# Mutating a nanobody against a Bacillaceae monooxygenase family protein

The surface this nanobody covers is a patch of helix and neighbouring loops on an antibiotic biosynthesis monooxygenase family protein from Bacillaceae. It offers a mix of charged, polar and hydrophobic side chains.

Target sequence: MYTYITSGTYYFLKQVMEKNPNEKILMMQNAETSQIWHETKGSTVFQSPRKYEVILAVGPLENKGFAAVNHIPVREEGRPVFEYNFTESMKKAESFPGFKAIRVLRPLTNDSYIVMTIWQNEDAYHVWKKSPAFADAHKNVSALESVKSHSVFSGPSYVKLFVLGDEELDDSK

Starting nanobody: QVQLVETGGGLVQPGGSLRLSCTASGFTVRSNIFTWYRQAPGKQRELVAVIYSKDDSTNYTDSVRGRFTISRDNTKNMVYLQMNSLKPEDTAVYYCNVPDYDSWGQGTQVTVSS

Structure prediction before any mutation:
């Protein structure tokens, strides 16, 4: 199972989705960018995508809700430790109210893993992040980050947040 | 300073009902996410119910879905947890929490026993 990711303007990406109605494609949008994600066992319909292997999948991918996309640069020798620790964290997130889906993506062409979680809405994600369950699930990772994590990680991680849906994002404030 | 005070706990028989109240001071309940947590003896604190800030939609842990209802009253600056069809496994200390704050009150004890 693979995930292919490409970015572009909303209208261009929307047309790609409309030309491929039988493919599992998600639209993700925020104030900075729009992306589409293609999950398939076969080849992608995208040109020049970022390419990943799906190593963990929980829950169906629905094109609605709120996505947190964490980019994690992991050293090659640290991959088994990283993949094990995220498996433990997922058991706690899967049962948390507002959780919808998770994907852990192993890079095929770069060194950054992706951990994507889908939540009912942005508030559900923030409740999870502030919860004792989140703190407990990540205590080993937090300890590694506070001491020195150079044996596992090659640099800092970062999170990008997106709204899911086919409709163009309304930037109301 | 933010303060949350839980009231309404007590002893109740299985199948009974209780209404917990959370009184907020130092901020308004209108624009905030509110949660109810519970902690049974020897267990970790678990989320029971949440009311979201934007649309007042709600969510619940599976073991209470359909039996518990979280709500807010913006005019009284209060949040409630209506607990119906109580079971012995609902016995716990219940805490009201706002996710952006790092403080917990004493909570209110709920005991469900025949």

Numbering is sequential along each chain and follows no antibody scheme. Every structure and every verdict on binding here comes from computation, not measurement.

At the start, the binder's Ile33 in CDR1 rests against target Asp123 and Val127. In CDR2, Tyr52 lies on target Asp123 and Ala124, Ser53 hydrogen-bonds to Asp123, and Asn59 meets Pro97 and Gln120. Pro99 in CDR3 touches target Lys130. From the framework, Tyr37 reaches target Pro132, and Leu47 covers target Phe96 and Pro97.

Each trial mutates the working design, the best one so far, and is compared with it.

## 1. T35V+P99L

T35V+P99L is predicted to disfavor binding. Binder position 35 only grazes target Val127 with either side chain. Leu99 reaches further than proline, adding target His126 and Val127 to the Lys130 contact, so the contacts do not explain the loss. The starting nanobody remains the working design.

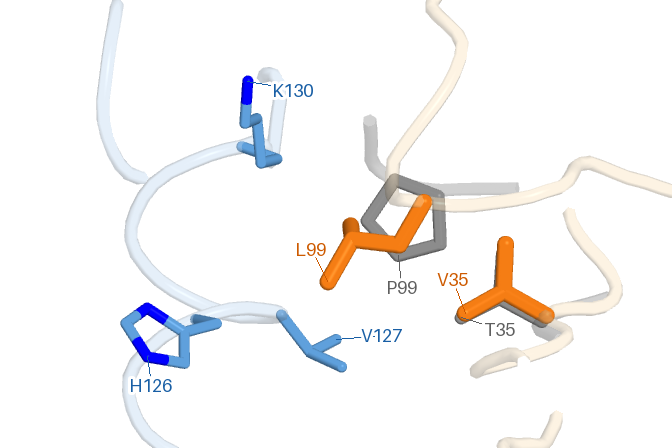
T35V+P99L near target His126, Val127 and Lys130, with old side chains gray, new ones orange and target residues blue. The close-ups each come from a single predicted structure, whose polar contacts are dashed; the text counts only contacts that most of the models share.

## 2. S53K+P99H

If the binder takes on S53K+P99H, its engagement with the target is expected to improve. Lys53 keeps the backbone hydrogen bond to target Asp123 and trades serine's side-chain bond for packing, bringing a positive charge near the acid. His99 spreads across target His126, Val127 and Lys130. Elsewhere, binder Ser57 gains a hydrogen bond to Gln120, while Ile33 leaves Val127.

Leucine at 99 reached the same residues, so the gain may reflect histidine's flat, polar ring, the new lysine, or both. Both mutations enter the working design.

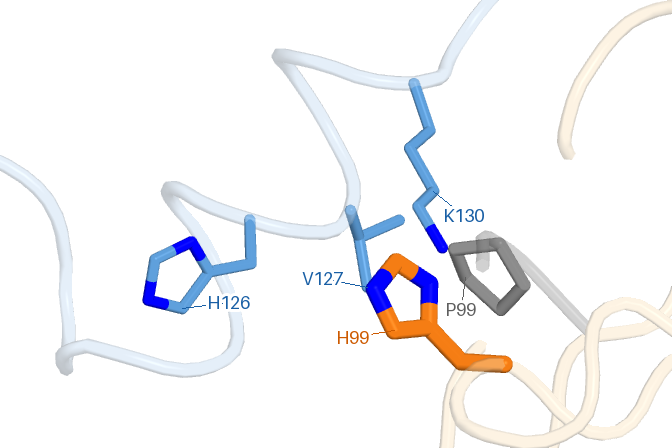
P99H beside target His126, Val127 and Lys130.

## 3. Y52L+N59S

For Y52L+N59S, the result is a large loss in predicted binding. In the working design, Tyr52 lies across target Asn121, Asp123 and Ala124, while Asn59 touches Pro97 and hydrogen-bonds to Gln120. The smaller replacements may fall short of these partners, but the variant cannot be placed reliably on the target. Neither mutation is kept.

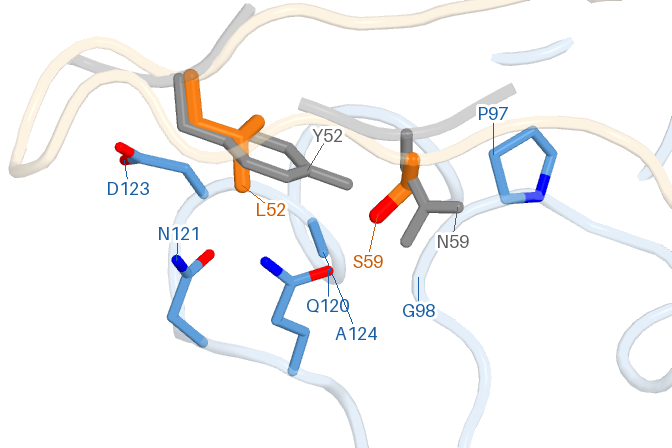
Y52L+N59S with target Pro97, Gln120, Asn121, Asp123 and Ala124.

## 4. Y52H+S57A

The Y52H+S57A variant is predicted to bind far less tightly than the working design, and is set aside. Histidine offers a smaller ring than tyrosine, and alanine lacks the hydroxyl that binder Ser57 presents to target Gln120. Either could matter, since no trustworthy arrangement of the complex emerges to separate them.

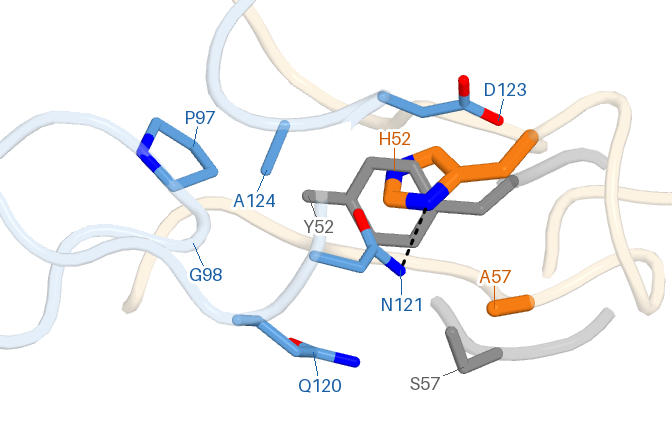
Y52H+S57A with target Gln120, Asn121, Asp123 and Ala124.

## 5. S57K+H99Y

With S57K+H99Y, the modelled nanobody associates with the target much less readily. Lys57 only brushes target Gln120, where serine made a hydrogen bond. Tyr99 keeps target His126 and Lys130 but misses Val127, and binder Tyr52 slips off Asn121. The larger side chains may fit poorly enough to disturb their neighbours. The working design stands.

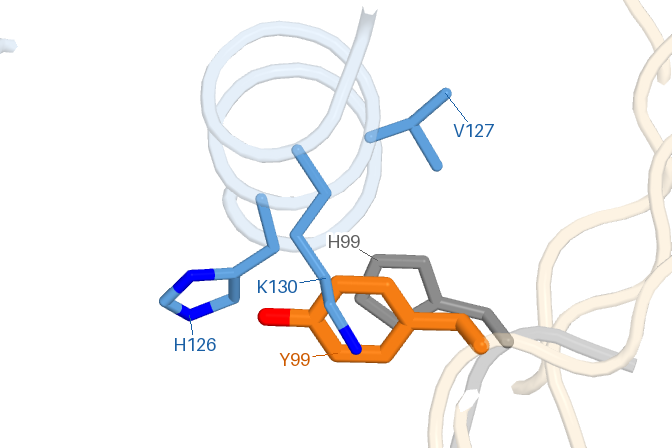
H99Y beside target His126, Val127 and Lys130.

## 6. Y52D+H99Y

Y52D+H99Y strongly disfavors computed binding and is dropped. The variant's position is too uncertain to read contacts from. Aspartate at binder position 52 would replace a broad ring with a negative charge next to target Asp123, a plausible source of repulsion, though H99Y may also contribute.

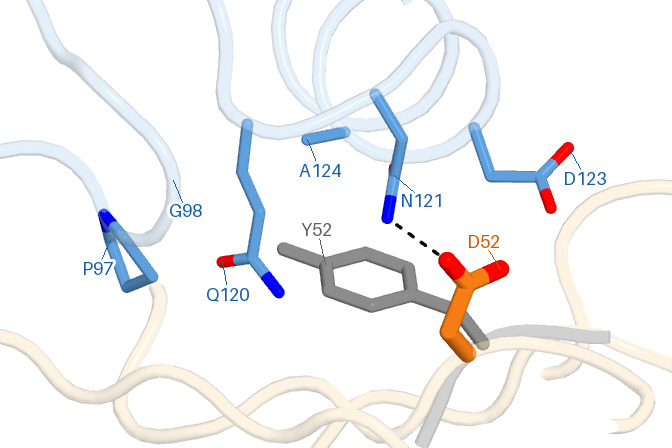
Y52D near target Asn121, Asp123 and Ala124.

## 7. Y52K+S57R

If the binder takes on Y52K+S57R, its predicted engagement is severely impaired, so the working design is unchanged. Two positive side chains might seem suited to the neighbourhood of target Asp123, but they cost the binder its Tyr52 ring and the Ser57 hydroxyl that bonds to target Gln120. No dependable binding mode appears, which suggests that charge cannot stand in for fit here.

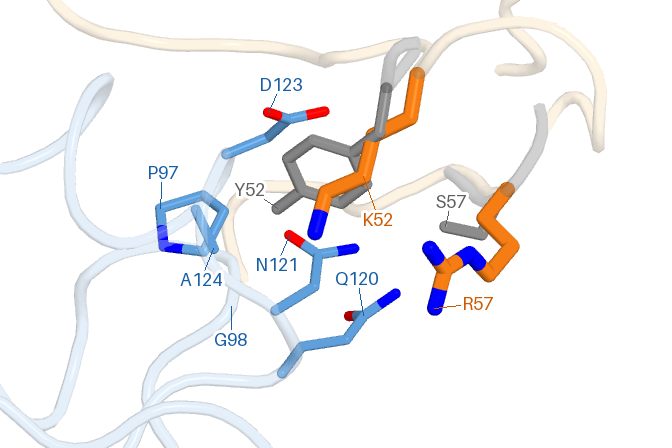
Y52K+S57R, laid onto the working design's pose, near target Gln120, Asn121, Asp123 and Ala124.

## 8. I33L+Y52N

For I33L+Y52N, computed binding falls far below that of the working design, and the pair is discarded. Both original side chains lean on target Asp123. Leucine shifts isoleucine's branch point, while asparagine removes the aromatic surface altogether. The latter looks more disruptive, but there is no reliable model of the complex to confirm this.

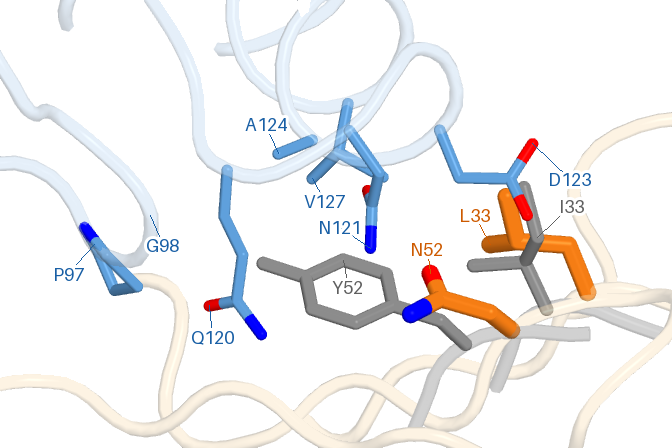
I33L+Y52N with target Asn121, Asp123, Ala124 and Val127.

## 9. F34L+K54T

The F34L+K54T variant is expected to bind more tightly than the working design. Binder Lys54 has no lasting contact, whereas Thr54 hydrogen-bonds to target Asp123 through both backbone and side chain. A short hydroxyl side chain beside a backbone amide is well shaped to meet a carboxylate. Binder Ile33 also regains Val127 and framework Gln44 bonds to the backbone of target Pro132, although Lys53 stops packing against Asp123.

Binder position 34 makes no steady contact before or after. Threonine is thus the likelier cause, though an indirect effect of Leu34 is possible. Both mutations are carried forward.

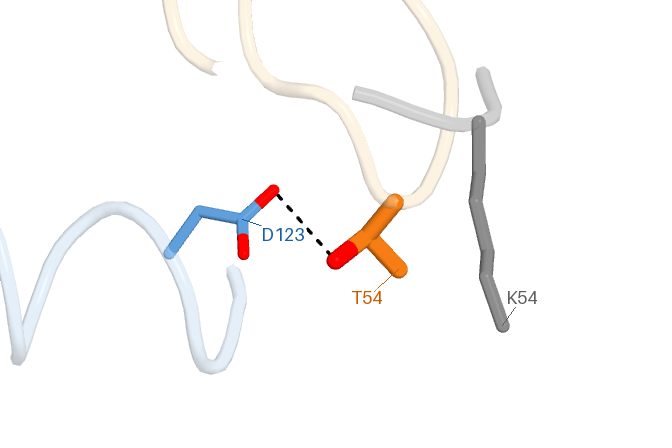
K54T beside target Asp123.

## 10. Y52V+D55T

With Y52V+D55T, the nanobody is predicted to associate far less readily, and neither mutation stays. Binder Asp55 only skims target Asn121, so it has little direct contact to lose. Valine is probably too short to cover tyrosine's footprint, although the variant's own contacts remain unresolved.

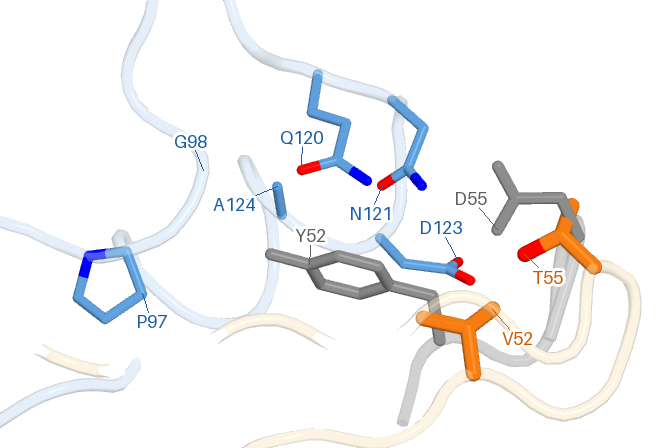
Y52V+D55T, laid onto the working design's pose, near target Asn121, Asp123 and Ala124.

## 11. Y52N+N59S

Y52N+N59S, within CDR2, is predicted to weigh heavily against binding and is not adopted. As in trial 3, the binder shortens two side chains that together span target Pro97, Gln120, Asn121, Asp123 and Ala124. A polar residue at 52 again leaves the pair without a convincing placement, just as leucine did.

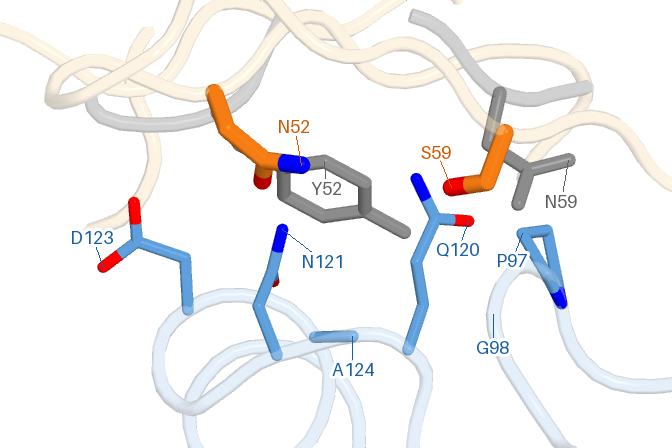
Y52N+N59S with target Pro97, Gln120, Asn121, Asp123 and Ala124.

## 12. Y52H+H99L

If the binder takes on Y52H+H99L, its engagement is expected to weaken sharply. His52 still touches target Asp123 and Ala124, and hydrogen-bonds to Asn121 instead of packing against it. Leu99 keeps histidine's packing partners but loses the backbone hydrogen bond that the working design now makes to target Lys130. Binder Gln44 loses its bond to Pro132, while binder Asp100 gains a salt bridge with Lys130.

The new polar contacts apparently do not repay what is lost, perhaps because they compete with water. The working design is retained.

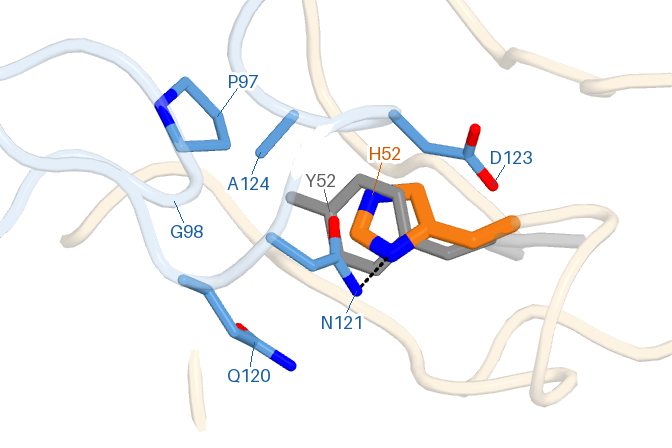
Y52H near target Asn121, Asp123 and Ala124.

## 13. Y52L+T58A

For Y52L+T58A, the outcome is a steep drop in predicted binding, and the variant is left behind. Binder Thr58 has no consistent target contact, so suspicion falls on the loss of Tyr52, whose flat ring leucine cannot mimic. The complex is too uncertain to inspect, however, and Thr58 could help shape the loop.

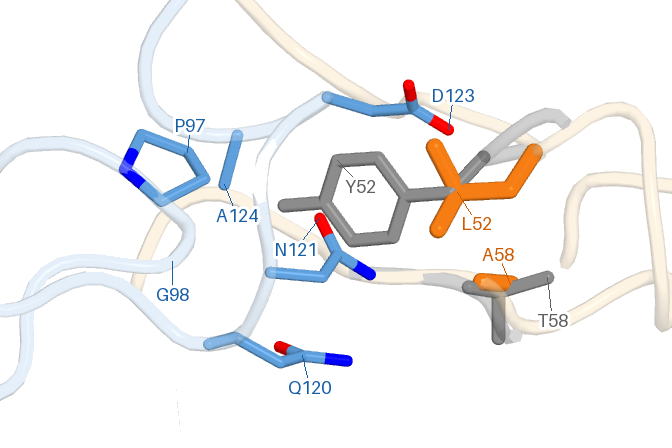
Y52L+T58A, laid onto the working design's pose, near target Asn121, Asp123 and Ala124.

## 14. I33K+T54K

The I33K+T54K variant is computed to bind much less tightly and is not kept. Restoring lysine at binder position 54 removes the hydroxyl that bonds to target Asp123. Lys33 would put a charge where isoleucine meets the target's hydrophobic Val127. Both are plausible costs, but no credible bound structure is available to check them.

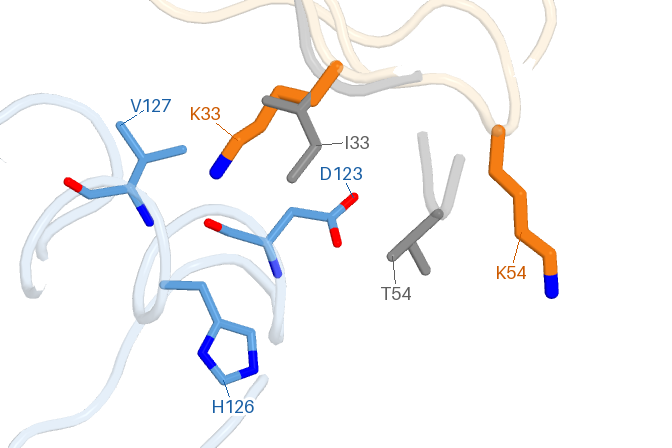
I33K+T54K, laid onto the working design's pose, near target Asp123, His126 and Val127.

## 15. I33L+Y52S

With I33L+Y52S, modelled association is far poorer. Leu33 preserves isoleucine's contacts, while Ser52 hydrogen-bonds to target Asn121 and touches Asp123 but no longer covers Ala124. Binder Leu47 and Val50 gain contact with target Val127, and Ser57 bonds to Asn121. Against that, the binder loses the Gln44 bond to Pro132, the Thr54 side-chain bond to Asp123 and the His99 contact with Val127.

The interface seems to rearrange around the missing ring without making up for it. The working design stays as it is.

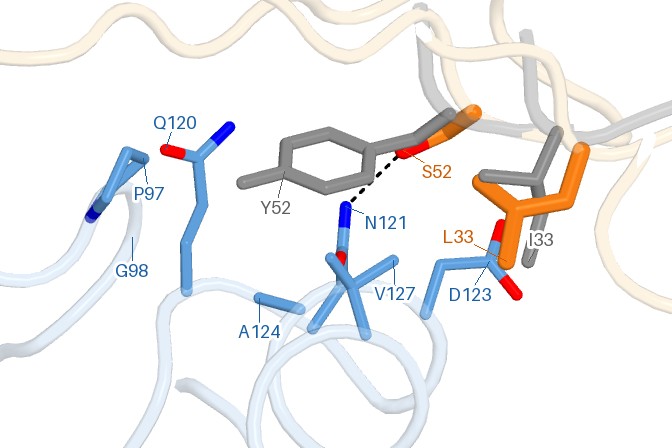
I33L+Y52S with target Asn121, Asp123, Ala124 and Val127.

## The resulting design

The best design is that of trial 9, carrying F34L+S53K+K54T+P99H. Its predicted binding is far better than that of the starting nanobody, and its interface is modelled with moderate confidence.

Final nanobody: QVQLVETGGGLVQPGGSLRLSCTASGFTVRSNILTWYRQAPGKQRELVAVIYKTDDSTNYTDSVRGRFTISRDNTKNMVYLQMNSLKPEDTAVYYCNVHDYDSWGQGTQVTVSS

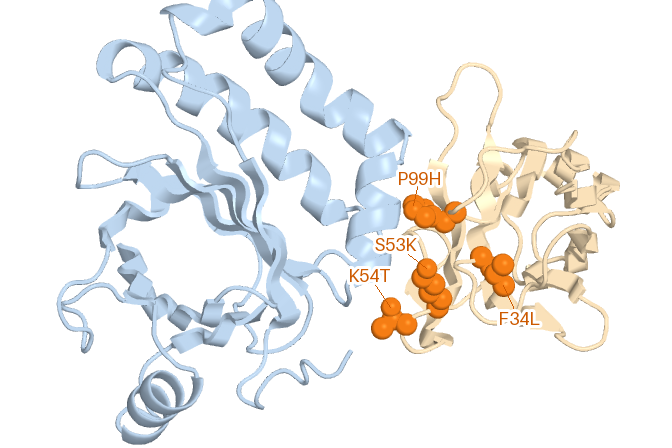
The whole final complex, with the target pale blue, the binder pale orange and the side chains changed by F34L+S53K+K54T+P99H as orange spheres.

## What this target wants from a binder

The predictions favor tyrosine at binder position 52, lying over target Asn121, Asp123 and Ala124. Every variant that replaces it fares far worse, whether with an aliphatic, polar or charged residue or with histidine. Each also carries a second mutation, so the case rests on repetition.

Around that ring, they favor hydrogen-bonding groups: the backbone of binder Lys53 and the backbone and hydroxyl of Thr54 for target Asp123, and the compact polar side chains of Ser57 and Asn59 for target Gln120. At binder position 99, histidine across target His126, Val127 and Lys130 is the best-supported choice, although it is never tested alone.

Hydrophobic binder residues complete the favored interface, with Ile33 on target Val127 and Leu47 on Phe96 and Pro97, while polar Gln44 meets target Pro132. The two framework positions are not varied in these trials.

The predictions argue against shrinking Tyr52 or Asn59, placing long positive side chains at 33, 54 or 57, and using leucine or tyrosine at 99, bearing in mind that all of these come from paired mutations. They also caution against trusting a new contact before checking what the rest of the interface gives up for it.